# Side-chain swaps in a minibinder against a DUF3800 protein

The target was a DUF3800 domain-containing protein from Actinomycetes, or possibly one domain of it.

Target sequence: MTPLSWDPTPGAHIYVDESTAGDYLLMGAVVASADAPQMRSVMRGLLLPGSRSLHMRKEQKRAATILSTVVGLGPKVAIFRVSRTTPALDARRATVHALAELACQLRADRVVFDTIDSMSARDRAWVIEGVHLAGEPTPPFGYHHQRRHEEPLLWIPDAVGWAWARGGQHRRAVERICYLVDL

Starting minibinder: STLNEEFRRFVRLFRRYAGHLPSGSRFIIRLQRRRYRRVAALPATPANRDELARVLLFLRYIMAKGLPKRYRRAARELRGIRRRARRLRAAI

The two are predicted to dock like this:
């Protein structure tokens, strides 16, 4: 599987989130490491007073502003989709395989997941499986979990996943930075 | 032997032992079998042949991980497929 028009992006970071509102979606937002500090600053600027992190489900009234900002930053976002008729755990395994394969193809430096304690061992094992699918003996990238308030770049795949799952004007707002892969 | 011959050997083995695999392993195997068939229908460029080999090696890897260790004959068959697929890939 090869995303269209995506060249290797050495040093890229990939920020990962899932959406289960409809079909199972796993988003991988590709961010050049050189751009990451500025992008974090911009994303932090979206926080309302008293908030530590951004979740689109809690920010629906500000969706247009948030999505416009994310699109303006211009990360490429892979969206791996599995039918909602597939158990979520199986769908996550398959989409993590595809994400790890993409990370290898891009020569990414690191892949960052939102911290989910009950899933971290499984995510790691499935990343390793996907690296084998890519034909690599070991991951050529760092594998990381971070808490949402610690890493604002995790808010990007959250926003895109929400917009995509919602459809209509919200999906249209993000489509130009998205690459959909049906599994 | 060719990659397609090894793929058919894998499919026969999978059909025989599928009932002894976790459901998640069966789902992943069915997904990647579909991918193999799709790529096999494309022109046989070096890149497409490499993808077929990578997918086949992954298929046997997932099956070997999921199958209970007591199935020693199946394990030997999967090691044979791995060896031959690696050789075929190296020749691309």
């Amino acid at each position: 599987m090869t995303p269209l028009s995506w060249d290797p992006t050495p040093g890229a970071h990939i920020y990962v989130d899932e959406s289960t509102a409809g079909d199972y979606l796993l988003m991988g937002a590709v961010v050049a490491s050189a751009d990451a500090p500025q992008m974090r600053s911009v994303m932090r600027g979206l926080l309302l007073p008293g908030s530590r992190s951004l979740h689109m489900r809690k920010e629906q009234k500000r969706a247009a502003t948030i999505l416009s900002t994310v699109v303006g930053l211009g990360p490429k976002v892979a969206i791996f989709r599995v039918s909602r008729t597939t158990p979520a755990l199986d769908a996550r395994r398959a989409t993590v395989h595809a994400l790890a394969e993409l990370a290898c193809q891009l020569r990414a430096d690191r892949v960052v997941f939102d911290t989910i304690d009950s899933m971290s061992a499984r995510d790691r094992a499935w990343v390793i499986e996907g690296v084998h699918l890519a034909g690599e003996p070991t991951p050529p990238f760092g594998y990381h979990h971070q808490r949402r308030h610690e890493e604002p770049l995790l808010w990007i795949p959250d926003a895109v996943g929400w917009a995509w799952a919602r459809g209509g004007q919200h999906r249209r707002a993000v489509e130009r930075i998205c690459y959909l892969v049906d599994l | 032997s060719t990659l397609n011959e090894e793929f058919r050997r894998f499919v026969r083995l999978f059909r025989r032992y599928a009932g002894h695999l976790p459901s998640g392993s069966r789902f992943i195997i069915r997904l990647q079998r579909r991918r193999y068939r799709r790529v096999a229908a494309l022109p046989a460029t070096p890149a497409n042949r490499d993808e077929l080999a990578r997918v086949l090696l992954f298929l046997r890897y997932i099956m070997a991980k999921g199958l209970p260790k007591r199935y020693r004959r199946a394990a030997r068959e999967l090691r044979g497929i791995r060896r031959r697929a690696r050789r075929l890939r190296a020749a691309i």

Every structure and outcome here came from computational prediction, and no binding was measured.

## 1. L42Q/A47E

Binder residues Leu42, in a loop, and Ala47, in helix 3, had no lasting contact with the target. The variant was a better predicted binder than the starting design and became the best design so far. Neither Gln42 nor Glu47 engaged the target, so the contacts did not explain the gain. Polar side chains may have suited the binder's own surface better.

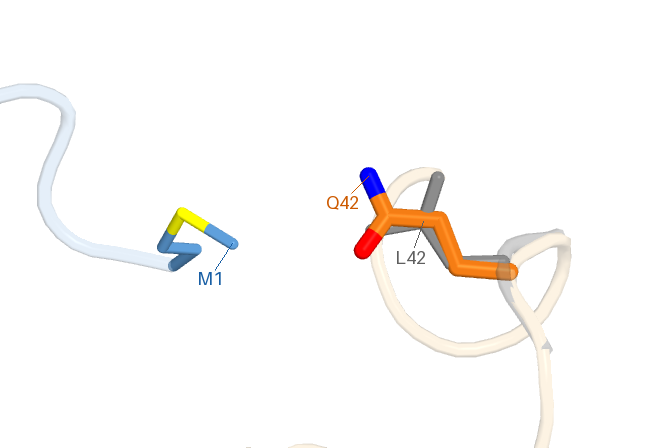
L42Q with target Met1, showing the old side chain in gray, the new one in orange and the target's residues in blue. The close-ups each come from a single predicted structure, whose polar contacts are dashed; the text counts only contacts that most of the models share.

## 2. V55A

Val55, in binder helix 3, only grazed target Leu133. Trimming it to alanine gave a far poorer predicted binder. Ala55 lost that touch, which seemed too little to account for the drop. Valine may also have supported the binder's own helix packing.

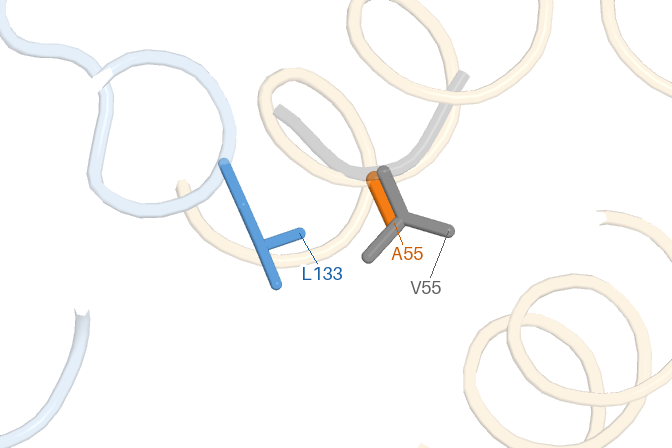
V55A beside target Leu133.

## 3. E51W/F58L

Both swaps fell in binder helix 3. Glu51 had rested against target Met1 and hydrogen-bonded to its backbone, while Phe58 lay against target His97, Glu129 and Leu133. This variant was a far poorer predicted binder and could not be placed reliably on the target. Losing the carboxylate, adding a bulky indole or shrinking the phenyl ring to leucine could each have contributed.

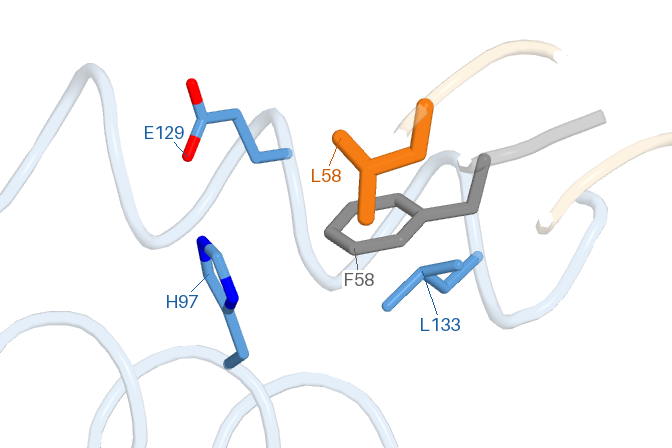
F58L with target His97, Glu129 and Leu133.

## 4. Y61Q/R89K

Tyr61, in binder helix 3, leaned on target Glu129 and His132 and hydrogen-bonded to the histidine. Arg89, in helix 4, just brushed target Gly135. The pair of swaps made a far poorer predicted binder. It docked differently, with neither new side chain holding a contact. Glutamine's lack of a broad ring was a plausible cause, though the lysine's part could not be separated.

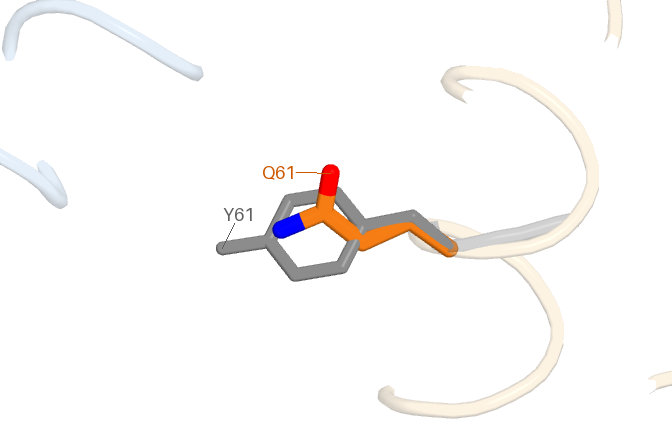
Y61Q in overlaid binder models, with no target residue near enough to draw.

## 5. F27W

Phe27, in binder helix 2, sat against target Thr86 and Asp90. With tryptophan there, the design was a far poorer predicted binder. It moved to another pose, in which Trp27 met target Gly45, Leu46 and Thr69. The original spot may have had room for a phenyl ring but not for the larger indole.

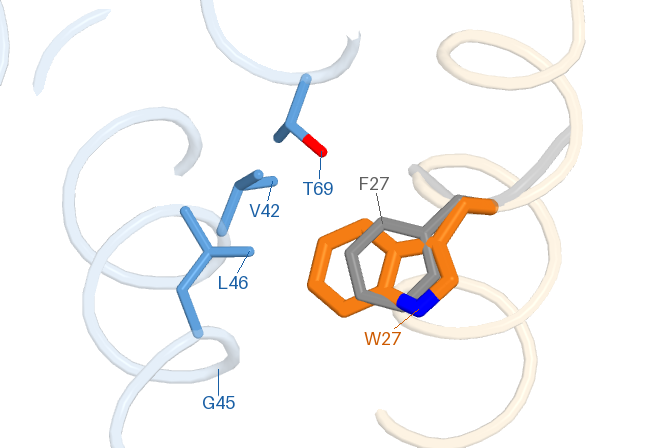
F27W in overlaid binder models, with target Val42, Gly45, Leu46 and Thr69.

## 6. R35K/Y61I

Arg35, in binder helix 2, formed a salt bridge with target Glu101, and binder Tyr61 lay across target Glu129 and His132. The result was a far poorer predicted binder. The pose changed, and neither Lys35 nor Ile61 kept a stable contact. Lysine preserved the charge without arginine's reach, and isoleucine offered neither ring nor hydroxyl, so either swap might have been responsible.

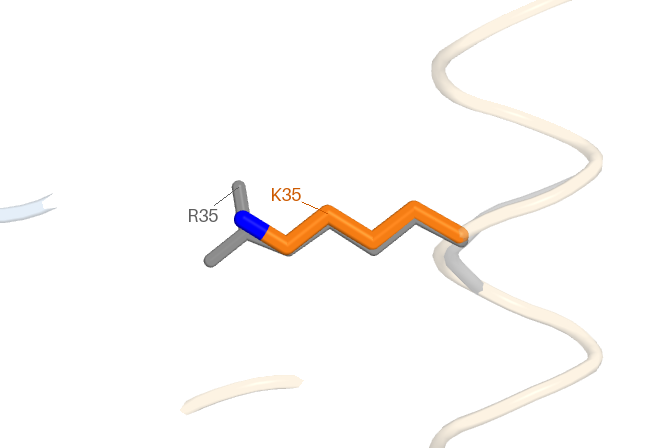
R35K in overlaid binder models, where no target residue lies close enough to be shown.

## 7. E51A

This swap removed the binder glutamate that hydrogen-bonded to the backbone of target Met1. The variant was a poorer predicted binder than the best design so far. Ala51 made no lasting contact, probably because a methyl group could neither reach the target's N-terminus nor accept a hydrogen bond.

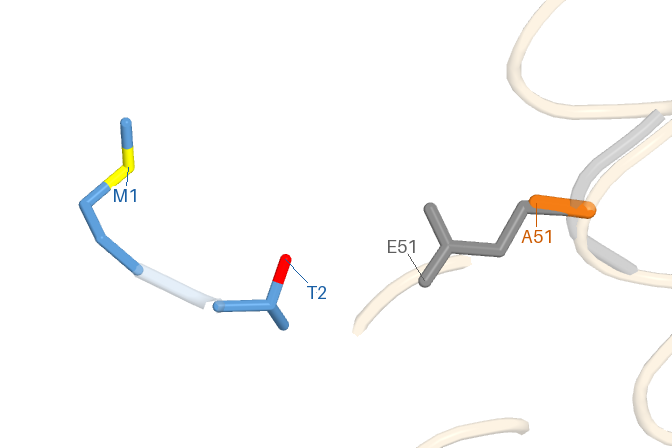
E51A near target Met1 and Thr2.

## 8. E51A/R89F

The same swap at binder Glu51, the partner of target Met1, was combined with one at binder Arg89, which skimmed target Gly135. Together they produced a far poorer predicted binder, for which no dependable pose emerged. Since E51A alone had cost less, Phe89 appeared to add harm in this combination. A hydrophobic ring may have been ill suited to arginine's place on helix 4.

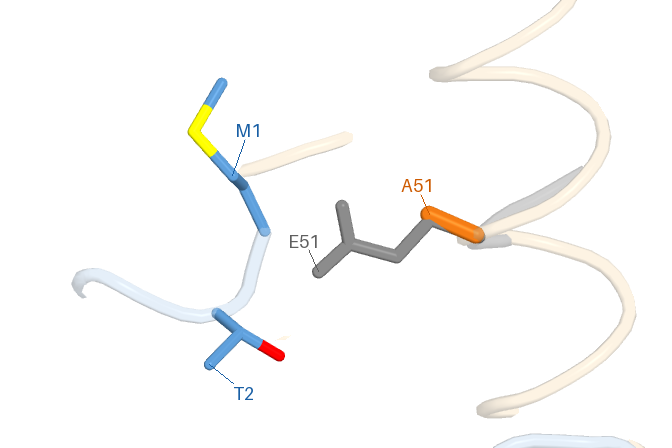
E51A in overlaid binder models, with target Met1 and Thr2.

## 9. R54S

Arg54, in binder helix 3, formed a salt bridge with target Glu101, hydrogen-bonded to the backbone of target Leu133 and rested on target Gly135. Serine in its place made the design a far poorer predicted binder, with an uncertain position on the target. A short, neutral side chain presumably could not span these partners.

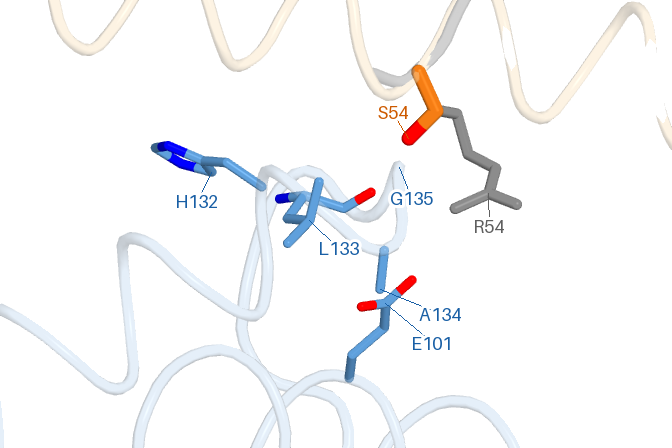
R54S in overlaid binder models, with target Glu101, His132, Leu133, Ala134 and Gly135.

## 10. R54K

Lysine kept the positive charge of binder Arg54, which linked target Glu101 to the backbone of target Leu133. This too was a far poorer predicted binder. Lys54 still lay against target Gly135, but the salt bridge and hydrogen bond were gone. Charge alone seemed insufficient: arginine's flat guanidinium group can donate hydrogen bonds across a wider span than lysine's single amine.

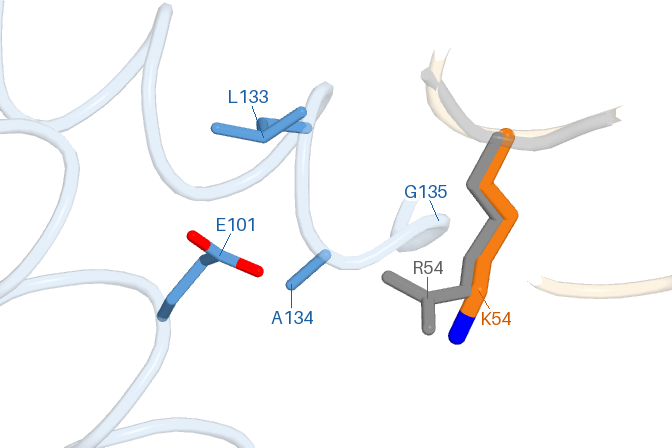
R54K with target Glu101, Leu133, Ala134 and Gly135.

## 11. I28Q/R54W

Ile28, in binder helix 2, nestled against Arg93, Ala94 and His97 on a target helix, while binder Arg54 held target Glu101 and Leu133. Replacing both yielded a far poorer predicted binder. It adopted a different pose, with Gln28 on target Leu180 and Trp54 on target Val30, Lys76 and Leu106. Earlier variants suggested that losing Arg54 could suffice, leaving the effect of a polar residue at 28 unresolved.

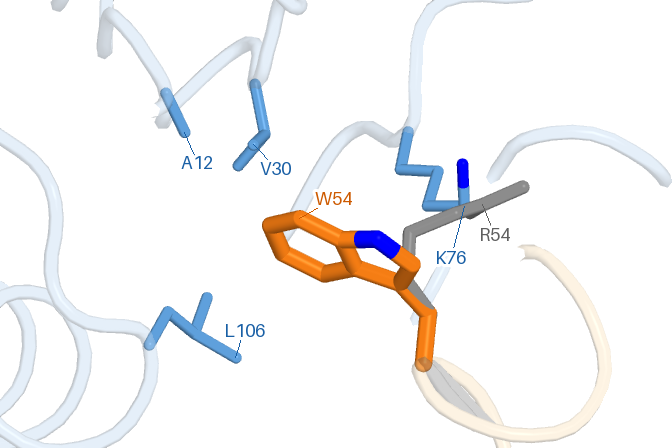
R54W in overlaid binder models, with target Ala12, Val30, Lys76 and Leu106.

## 12. F27S/K65R

Binder Phe27 covered target Thr86 and Asp90, and Lys65, in binder helix 3, formed a salt bridge with target Glu129. The variant was a far poorer predicted binder and lacked a trustworthy pose. Cutting the ring down to serine was the more drastic change and the likelier cause, but K65R was not tested alone.

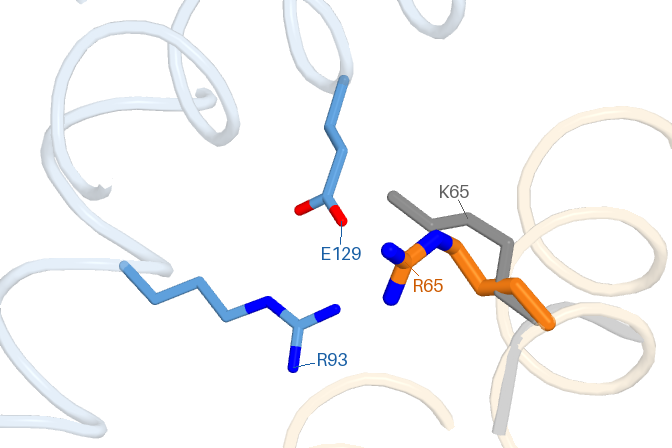
K65R in overlaid binder models, with target Arg93 and Glu129.

## 13. F58E

The ring of binder Phe58 fitted among target His97, Glu129 and Leu133. A far poorer predicted binder resulted from putting glutamate there, and its placement was unreliable. In the earlier pose, the carboxylate would have been partly buried near a leucine and another acid, probably an unfavorable trade for aromatic packing.

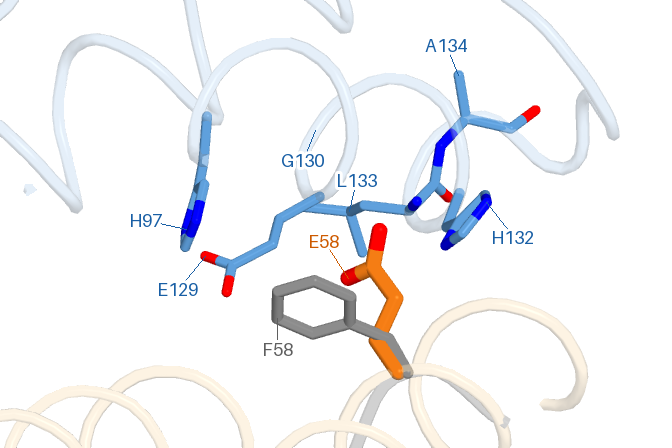
F58E in overlaid binder models, with target His97, Glu129, Gly130, His132, Leu133 and Ala134.

## 14. Q32H

Gln32, in binder helix 2, lay against target Leu133. Histidine made the design a better predicted binder, and this variant became the best design so far, carrying Q32H forward with L42Q/A47E. His32 stayed on Leu133, and binder Arg38 gained a contact with target Met1. The flat, rigid imidazole may have covered the leucine better than a flexible amide had.

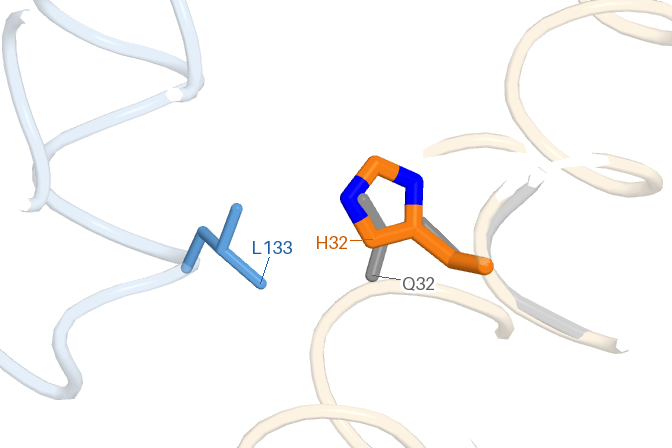
Q32H beside target Leu133.

## 15. I62F

Ile62, in binder helix 3, rested on target Glu129. The phenylalanine variant was a comparable predicted binder, and the swap was not kept. Phe62 reached target Arg93 and His97 instead. Binder Phe58 lost target His97 and Glu129 but picked up His132, and binder Lys65 gained packing against target Glu129. These gains and losses appeared to cancel.

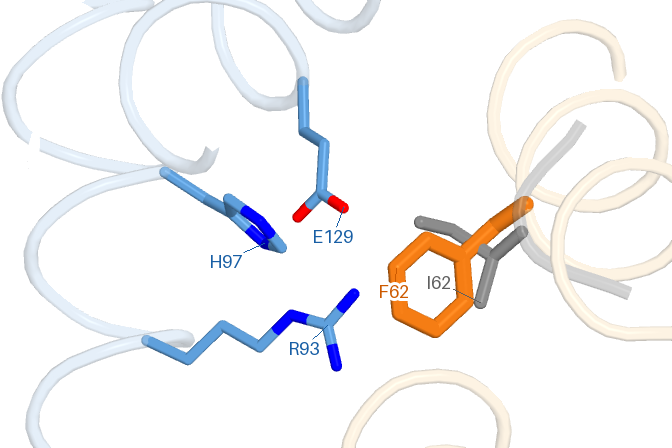
I62F with target Arg93, His97 and Glu129.

## 16. Y61L/I62V

Binder Tyr61 and Ile62 both pressed against target Glu129, with the tyrosine also covering target His132. The design came out as a poorer predicted binder. Leu61 only brushed Glu129 and His132, and Val62 just reached target Arg93. The smaller side chains probably left this patch loosely filled, although their separate effects were unknown.

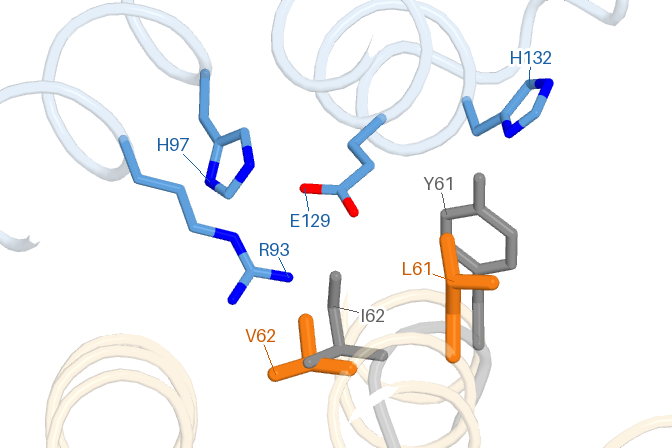
Y61L/I62V with target Arg93, His97, Glu129 and His132.

## 17. F27D

Aspartate replaced the binder phenyl ring that lay on target Thr86 and Asp90. The variant was a far poorer predicted binder. Asp27 sat close to target Asp90, so repulsion between the acids likely compounded the loss of packing.

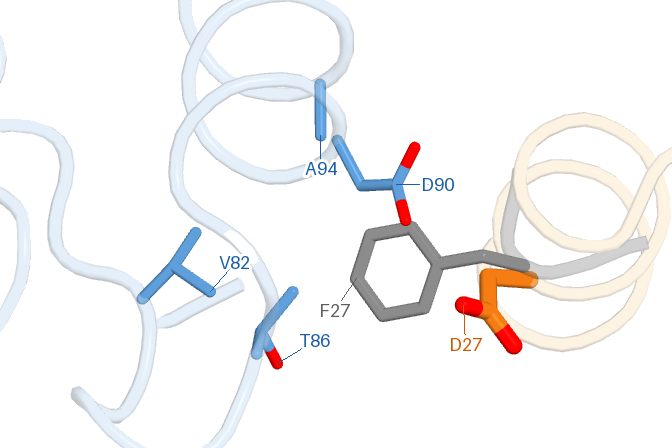
F27D with target Val82, Thr86, Asp90 and Ala94.

## 18. R54S/Y61G

Binder Arg54 bonded to target Glu101 and the Leu133 backbone while lying against target Ala134 and Gly135. Binder Tyr61 covered target Glu129 and His132. Shortening both gave a far poorer predicted binder. Ser54 scarcely reached Leu133 and Gly135, and Gly61 held no contact. R54S had already been costly alone, and glycine may also have loosened helix 3.

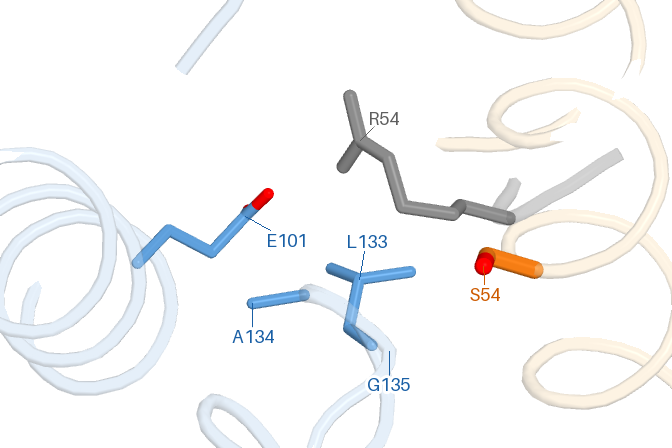
R54S with target Glu101, Leu133, Ala134 and Gly135.

## The final design

The best design overall was variant 14, carrying Q32H/L42Q/A47E. It was a far better predicted binder than the starting design, and its interface was modelled with confidence.

Final sequence: STLNEEFRRFVRLFRRYAGHLPSGSRFIIRLHRRRYRRVAAQPATPENRDELARVLLFLRYIMAKGLPKRYRRAARELRGIRRRARRLRAAI

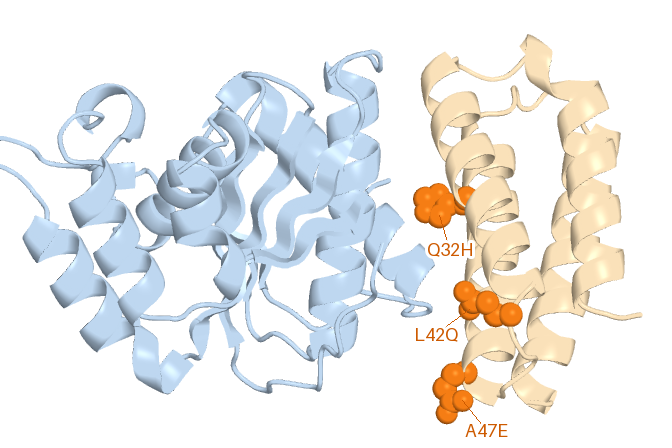
The whole final complex, with the target in pale blue, the binder in pale orange and the side chains that differ from the start as orange spheres.

## What this target wants from a binder

The predictions favored an interface built on binder helices 2 and 3. On helix 3, they favored arginine at 54 to join target Glu101 with the Leu133 backbone, a role even lysine did not fill. Phenylalanine was preferred at 58, among target His97, Glu129 and Leu133. Tyrosine at 61 appeared to suit target Glu129 and His132, although it was only replaced alongside other swaps. Position 62 accepted isoleucine or phenylalanine.

On helix 2, the predictions favored phenylalanine at 27 against target Thr86 and Asp90, and histidine over glutamine at 32 against target Leu133. The final model also retained binder Ile28 on target Arg93, Ala94 and His97, and binder Leu31 on target Leu183. Salt bridges ran from binder Arg35 to target Glu101 and from binder Lys65 to target Glu129. None of these residues was tested alone.

The predictions disfavored acids at binder positions 27 and 58, where the target had acids of its own, as well as tryptophan at 27 and every replacement tried for Arg54. They also disfavored alanine in place of binder Val55 or Glu51, though neither was among the final model's main contacts. Away from the interface, they favored the polar pair Gln42 and Glu47 on the binder.